The target was a bacterial protein containing a DUF6924 domain. The site considered here lay on a helical stretch and the loops around it, a surface of mixed aromatic, polar and charged side chains.

Target sequence: MPVSTLPQTLNSLVLRTDFSDDAAWHAVCAASSAPSPEGFAAGLSFVSELRFAGLTIEEVMALAGSPRRSFVFVVDGVTVRDSEMPILVIDLLREPGRWFRVVPARMWSVENNLSLANMDFANFADNVDPDGTFRGFG

The starting design was a helical minibinder of 64 residues: MKSKRDELYEEIYEIALKIVRSHPLLTESEKKNLEKGLDAFLKTGLPEYVNNVFIQILRIVARK

Folding the sequences together gives this model.
């Protein structure tokens, strides 16, 4: 029985779970990987496979299996329907199942710091705006 | 008249700038790009910018 079916990736995983709008998906991918004006960029691996359509946070966590991956990005229905494209971030390590959203323009901050364990998930989750979305420190 | 925090941040900026400019494995183009991040640190006072410059250096060097 497979314990995990999330794909192995070179960079931080961005999992597509909403397949209702291909143009929105491509816009999210472009925006989240674009370098910031300061030249910072997220190292991302985008996965767009129909077998992941409609997964809940709990289902994504179950597919992750072992704690080899500390976090995951998810592009879901909320992301594709909001003009700010807020991407779901799920903790798989310290507080498994904790989540917040990040705007694509700040994807680099979350990705760079979490992938190297330079900051904890809580450092971002505790600094979201009132709507639950991280738009930068300060 | 500068606070102790402002003086510390300017010192961090100067140290980081020296490291970037003298880094033996960075190209001139890479150095210029990293300096944008240091300028952002100085302007905003947000430590994440200088932190991210060092993350970028690690990633650049690892790819070489």
């Amino acid at each position: 029985m497979p314990v995990s079916t999330l794909p192995q990736t070179l960079n931080s995983l961005v999992l597509r779970t909403d397949f209702s709008d291909d143009a929105a998906w491509h816009a999210v991918c472009a925006a989240s990987s674009a370098p910031s004006p300061e030249g910072f960029a997220a190292g991302l691996s985008f996965v767009s496979e129909l077998r992941f359509a409609g997964l809940t946070i709990e289902e994504v966590m179950a597919l992750a299996g072992s704690p080899r991956r500390s976090f995951v990005f998810v592009v879901d229905g909320v992301t594709v329907r909001d003009s700010e494209m807020p991407i779901l971030v799920i903790d798989l390590l310290r507080e498994p199942g904790r989540w917040f959203r990040v705007v694509p323009a700040r994807m680099w901050s979350v990705e760079n710091n979490l992938s190297l364990a330079n900051m904890d998930f809580a450092n971002f989750a505790d600094n979201v705006d009132p709507d639950g979305t991280f738009r930068g420190f300060g | 008249m500068k606070s102790k925090r402002d003086e510390l941040y300017e010192e961090i900026y100067e140290i980081a700038l020296k490291i970037v400019r003298s880094h033996p494995l960075l190209t001139e183009s890479e150095k210029k790009n990293l300096e944008k991040g240091l300028d952002a640190f100085l302007k905003t006072g947000l430590p994440e910018y200088v932190n991210n410059v060092f993350i970028q250096i690690l990633r650049i060097v690892a790819r070489k």

On the target, the helical part of the site included Trp108, Ser109, Glu111, Asn112, Asn113 and Ser115, while loops supplied Pro37 to Ala41, Arg106, Leu116, Asn118, Met119, Phe137 and Gly138. All structures and changes in binding described here were computed, and none was measured. Each mutant was made from the parent sequence, meaning the best design at that point, and compared with it.

Our model estimated that E48Q, in the binder's third helix, diminished binding. The replacement kept the length of the side chain and removed its negative charge. Neither the starting design nor the mutant could be placed reliably on the target, so no particular contact accounted for the loss.

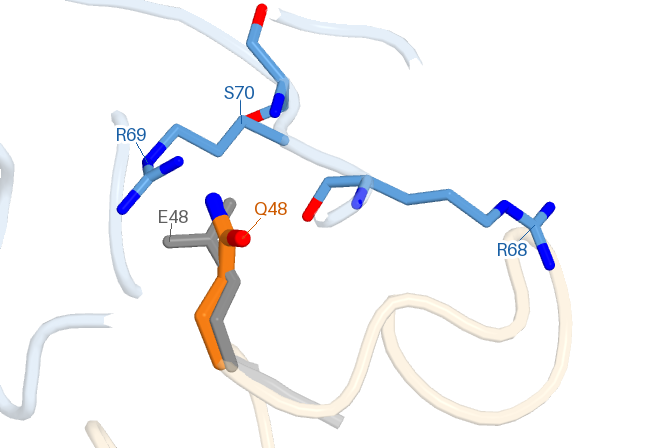
E48Q near target Arg68, Arg69 and Ser70, with the old binder laid onto the new pose, the old side chain in gray, the new one in orange and target residues in blue. Dashes in these pictures mark polar contacts in a single prediction; the description keeps to bonds found in a majority of the models.

The Y49S mutant was expected to bind the target less avidly than the parent sequence. It traded a large aromatic ring on the third helix for a small hydroxyl side chain. The ring may have offered useful packing surface, although the binding geometry was uncertain both before and after.

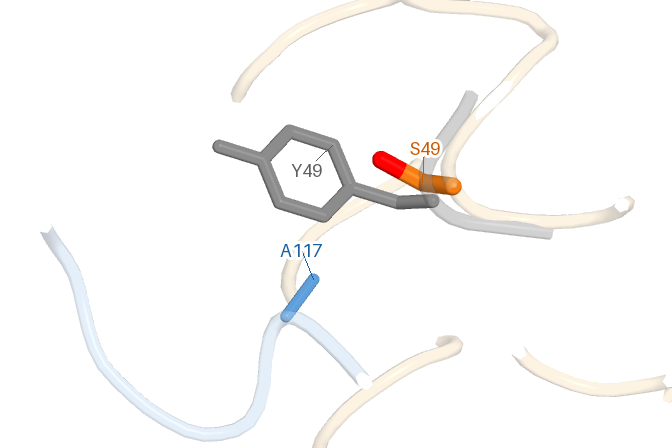
Y49S near target Ala117, with the old binder superimposed on the new pose.

For the N52L variant, the predicted affinity declined. Leucine is close to asparagine in size, but its side chain cannot form hydrogen bonds. With no dependable pose for either design, the result suggested only that hydrophobicity alone was not enough at this third-helix position.

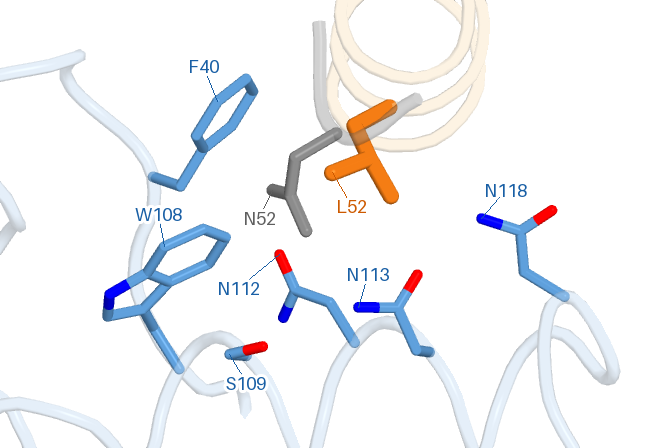
N52L among target Phe40, Trp108, Asn112 and Asn113.

L46W, compared with the parent sequence, was predicted to preserve affinity for the target. In the loop before the binder's third helix, the new indole rested against target Gly136, Phe137 and Gly138, whereas the leucine's partners had been undefined. These contacts brought no clear advantage, and Leu46 stayed.

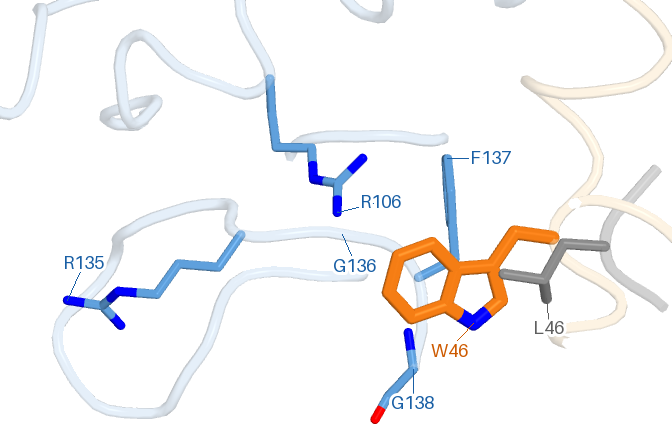
L46W beside target Gly136, Phe137 and Gly138.

By our model's estimate, N51L weakened binding. A polar amide on the third helix gave way to a branched hydrocarbon. The binder's placement remained unresolved, leaving open whether the lost polarity or the new shape was responsible.

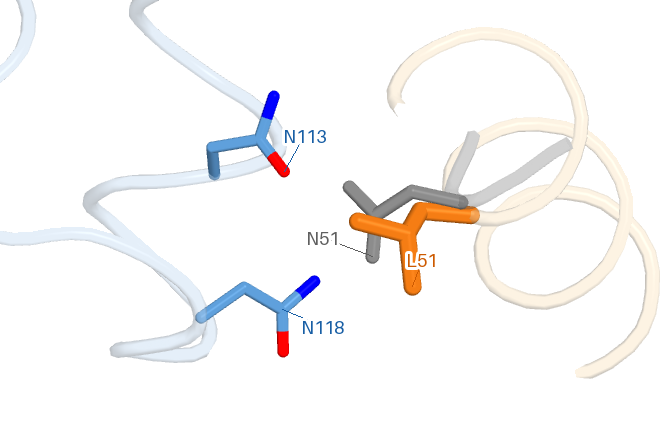
N51L with target Asn113 and Asn118.

The A40V mutant was expected to bind about as well as the parent sequence. Valine added a little nonpolar bulk to the binder's second helix without settling the binder into a definite orientation. The replacement was not kept.

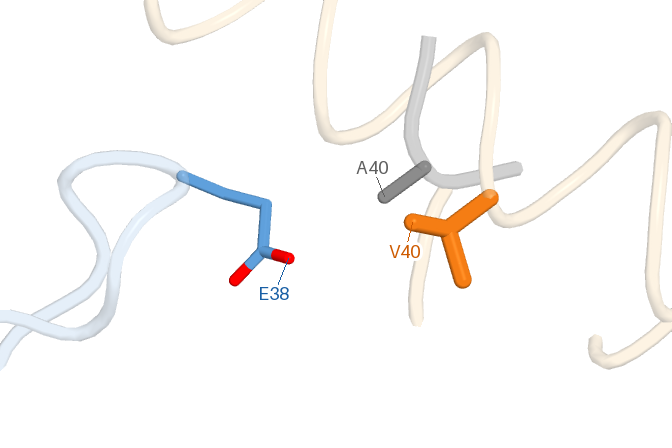
A40V beside target Glu38.

For the N52D variant, the computed affinity fell. Aspartate has nearly the shape of asparagine, but it is charged and its side chain cannot donate a hydrogen bond. Either difference might have mattered, and the modelled complexes were too uncertain to separate them.

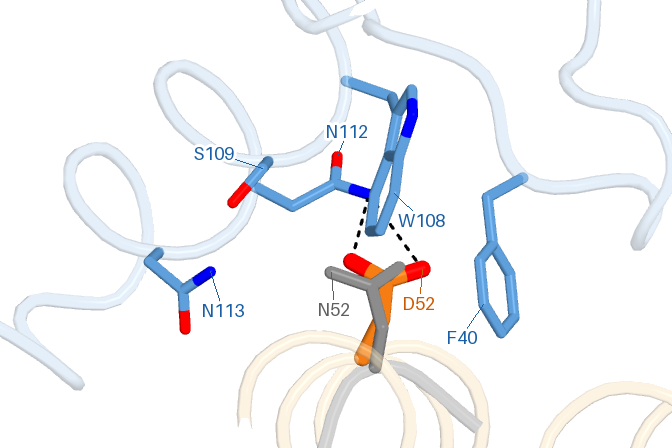
N52D among target Phe40, Trp108, Ser109, Asn112 and Asn113.

I55Q, set against the parent sequence, was predicted to reduce affinity. It replaced a compact, β-branched residue on the third helix with a longer, flexible amide. Shape may have been the difficulty, but neither design gave trustworthy contacts to confirm this.

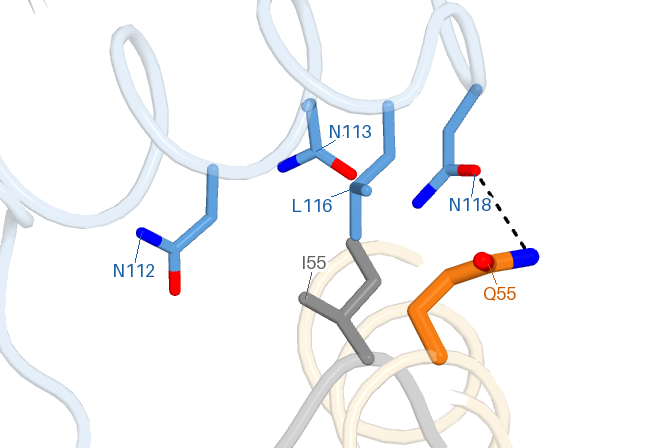
I55Q with target Asn112, Asn113, Leu116 and Asn118.

Our model estimated that Y49V lessened binding. Again no reliable pose emerged. Since a small polar residue and a small hydrophobic one had both fallen short at binder position 49, the size or aromatic character of tyrosine seemed to count.

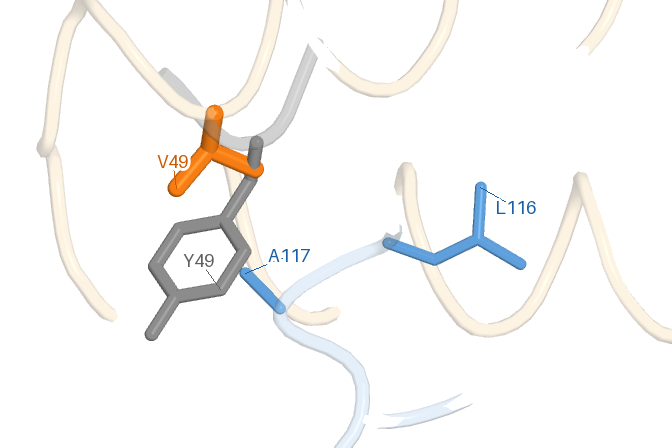
Y49V near target Leu116 and Ala117, with the old binder laid onto the new pose.

The G37E mutant was expected to bind less tightly than the parent sequence. It put a long acidic side chain on the second helix where there had been none. The geometry was too poorly defined to explain the loss, and the starting design remained the parent sequence.

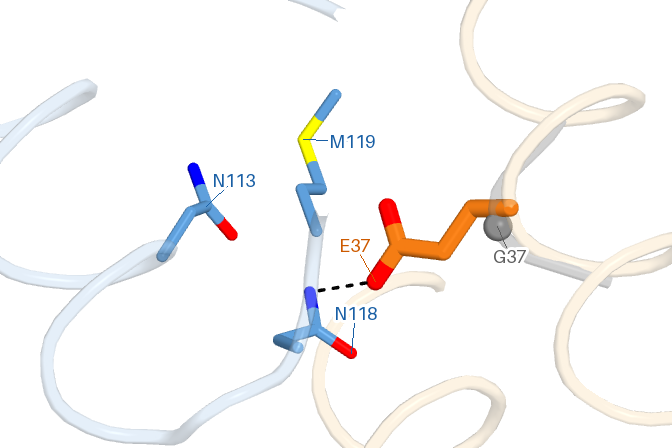
G37E near target Asn113, Asn118 and Met119, with the old binder superimposed on the new pose.

For the N52T variant, the predicted affinity improved. The previously ill-defined complex now took a clear pose, with binder Thr52 lying against target Phe40, Trp108 and Asn112 and hydrogen bonding to Asn113. Threonine offers a methyl group for aromatic neighbours and a hydroxyl for an amide, all in a small volume. That combination probably suited this mixed surface better than the purely nonpolar leucine or the more polar asparagine and aspartate. N52T was carried forward.

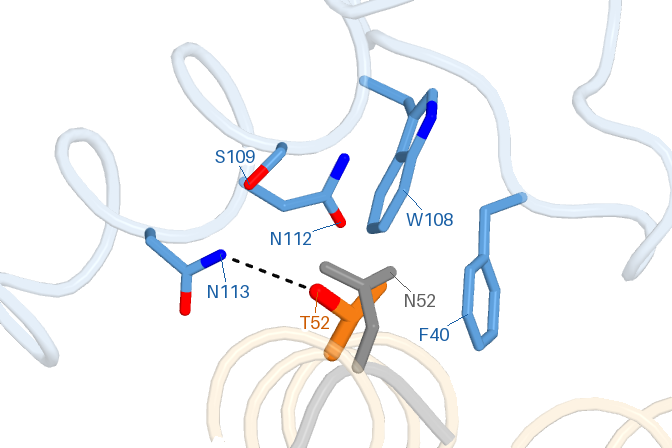
N52T among target Phe40, Trp108, Ser109, Asn112 and Asn113.

A40S, compared with the new parent sequence, was predicted to enhance affinity. Binder Ala40 had already touched target Glu38, and serine kept that contact while adding a hydrogen bond to it. A hydroxyl is a natural donor for a carboxylate, something valine could not have supplied, though valine was tried in an earlier background. Elsewhere, binder Asn51 came into contact with target Asn118. The replacement was kept.

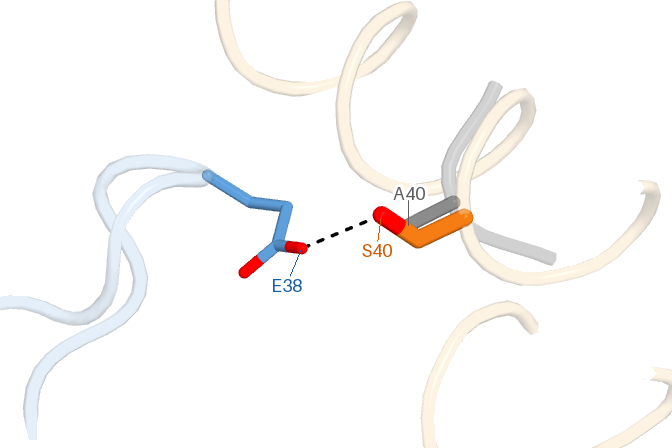
A40S beside target Glu38.

Our model estimated that L46R sharply diminished binding. Binder Leu46 had leaned on target Phe137, and with arginine there the complex lost its defined pose. Size alone seemed an unlikely cause, since tryptophan had been tolerated. The positive charge was a more plausible one, at a site that already held target Arg106.

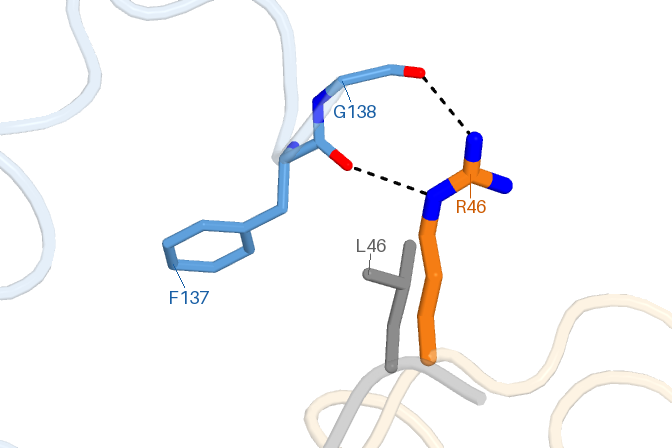
L46R beside target Phe137 and Gly138.

The E48N mutant was expected to bind far less avidly than the parent sequence. Binder Glu48 had formed a salt bridge with target Arg106, hydrogen bonded to Ser109 and lain against Trp108 and Phe137. With the shorter, neutral asparagine, the binder could no longer be placed with confidence. Together with E48Q, which had kept the length, this pointed to the negative charge as the valuable feature.

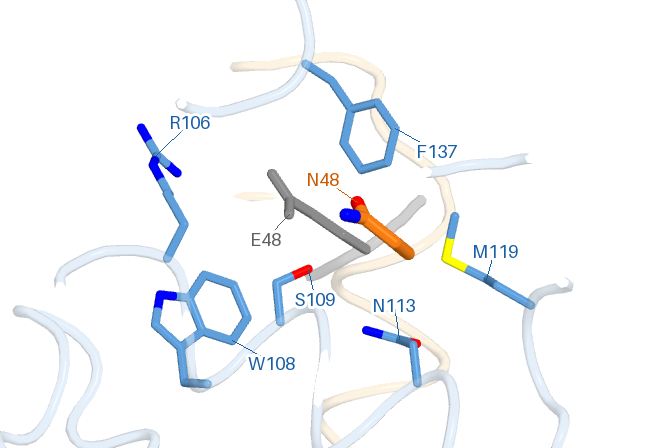
E48N among target Arg106, Trp108, Ser109 and Phe137, with the mutant laid onto the earlier design's pose.

For the I55T variant, the modelled affinity rose. Binder Ile55 had nestled against target Asn112, Leu116 and Asn118. Threonine still met Asn112 and Leu116, and it formed hydrogen bonds to the backbone of Asn112 and to Asn118, although binder Arg59 lost its own hydrogen bond to Asn112. Unlike glutamine, threonine adds polarity while keeping a short, β-branched shape, which may explain their different results. I55T joined the parent sequence.

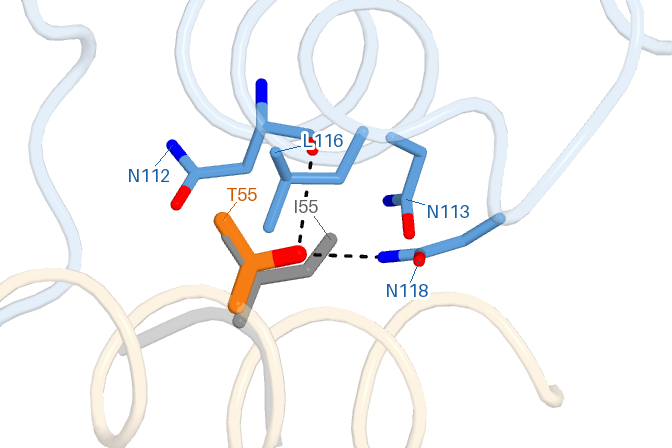
I55T with target Asn112, Asn113, Leu116 and Asn118.

Y49E, relative to the parent sequence, was predicted to reduce affinity greatly. Binder Tyr49 had made contact with target Glu38 and Trp108, whereas the mutant had no dependable pose. Glutamate removed the ring, as serine and valine had, and probably added repulsion from target Glu38. Tyrosine was retained.

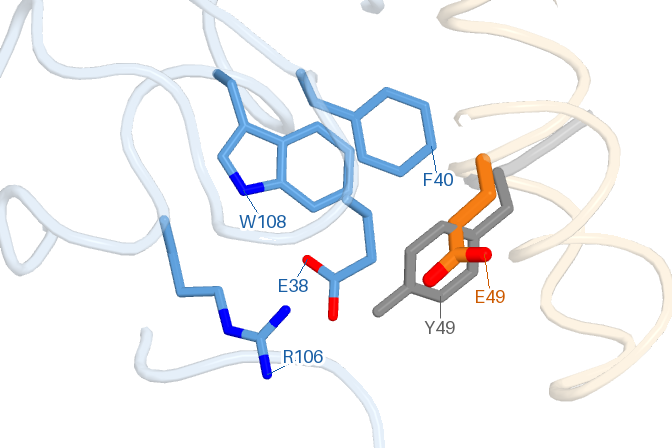
Y49E among target Glu38, Phe40, Arg106 and Trp108.

Our model estimated that N33M boosted binding. On the binder's second helix, Asn33 had only grazed target Glu38, while methionine lay against Gly39 and Phe40. Its flexible, nonpolar side chain is well suited to covering an aromatic ring and the open backbone at a glycine, which likely extended the interface along this loop. The replacement was adopted.

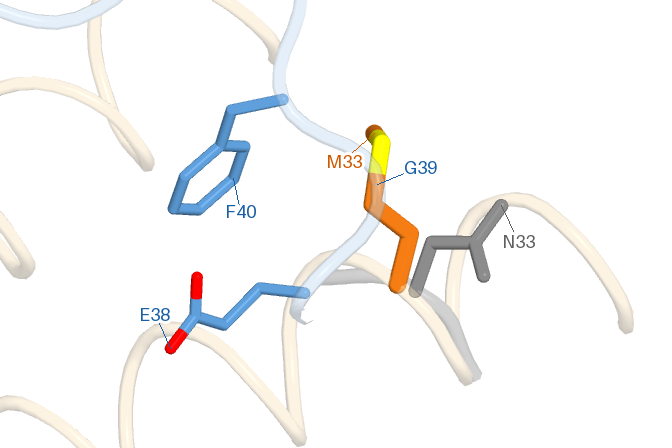
N33M beside target Glu38, Gly39 and Phe40.

The mutant combining L46N, E48D and N51G was expected to bind more avidly than the parent sequence. Binder Asn46 touched target Phe137, as leucine had. Asp48 kept the negative charge, the hydrogen bond to target Ser109 and the contact with Phe137, but it packed against Ser109 in place of Trp108 and gained a backbone hydrogen bond to Asn113. Gly51 gave up asparagine's packing against target Asn118 while preserving the backbone hydrogen bond to it. Binder Thr52 also gained a backbone hydrogen bond to target Asn113.

Shorter side chains may have let the third helix sit closer to the target, but the replacements were made together and none could be credited alone. All three were carried forward.

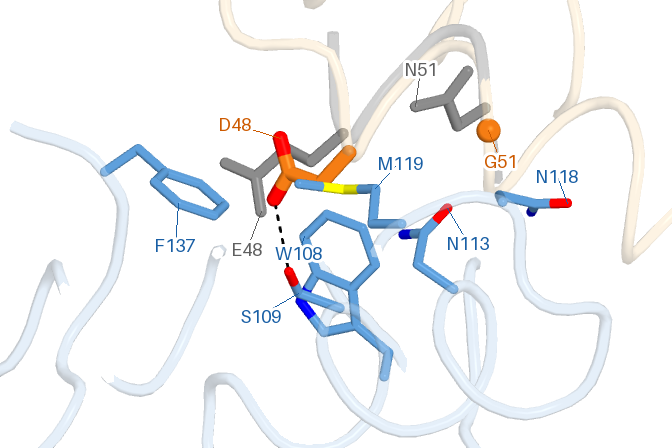
E48D and N51G among target Trp108, Ser109, Asn113, Asn118 and Phe137.

For the P47L variant, the predicted affinity increased. Binder Pro47, at the start of the third helix, had only brushed target Met119, and leucine found no consistent partner on the target, so the contacts did not explain the gain. An effect on the binder's own backbone was possible. The replacement was kept.

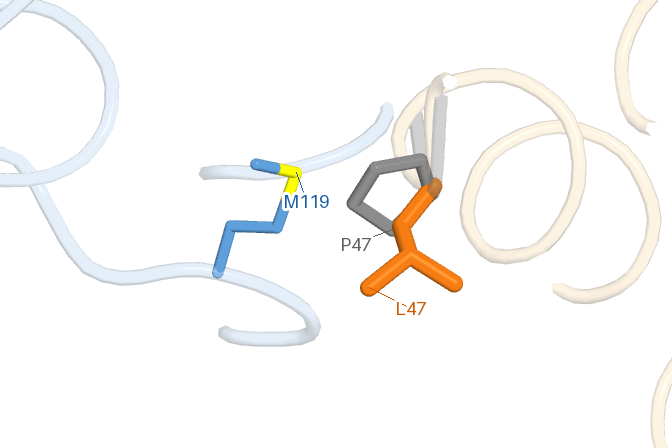
P47L near target Met119.

The best design overall carried N33M, A40S, L46N, P47L, E48D, N51G, N52T and I55T. It was predicted to bind far better than the starting design, through an interface modelled with confidence.

Final sequence: MKSKRDELYEEIYEIALKIVRSHPLLTESEKKMLEKGLDSFLKTGNLDYVGTVFTQILRIVARK

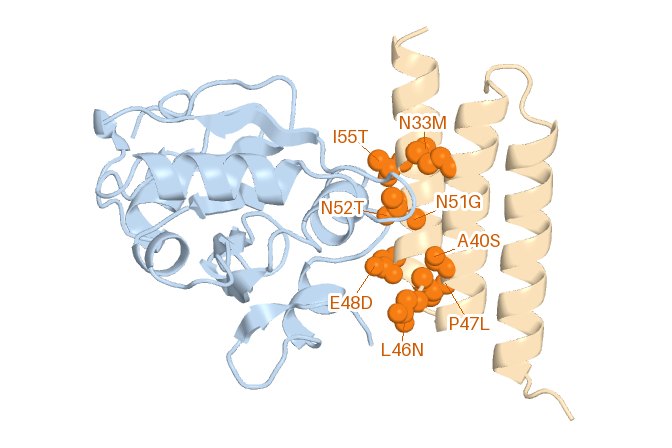
The whole final complex, with the target in pale blue, the binder in pale orange and the side chains that differ from the start as orange spheres.

The predictions favored a binder whose third helix met the target mainly through compact side chains able to hydrogen bond. Threonine was preferred at binder position 52, against target Phe40, Trp108, Asn112 and Asn113, and at 55, against Asn112, Leu116 and Asn118. Position 49 did best with tyrosine beside target Trp108. Position 48 favored an acid next to target Ser109, although the salt bridge to Arg106 was absent from the final design. Asparagine at 46 and glycine at 51 were supported only in combination with Asp48, and leucine at 47 helped for reasons that remained unclear. On the second helix, the predictions favored methionine at 33 over target Gly39 and Phe40, and a small hydrogen bond donor at 40 for Glu38.

Several binder residues that were never varied completed the modelled interface. Lys36 met target Pro37 and Glu38, Val53 and Gln56 covered Phe40, Gln56 also bonded to Ala41 and Asn112, and Leu58 lay against Leu116. Binder Arg59 formed a salt bridge with target Glu111 and a hydrogen bond with Ser115.

The predictions weighed most heavily against arginine at binder position 46, asparagine at 48 and glutamate at 49. They also disfavored glutamine at 48 or 55, small residues at 49, leucine at 51 or 52, aspartate at 52 and glutamate at 37, though these were tried only before the binder had a defined pose.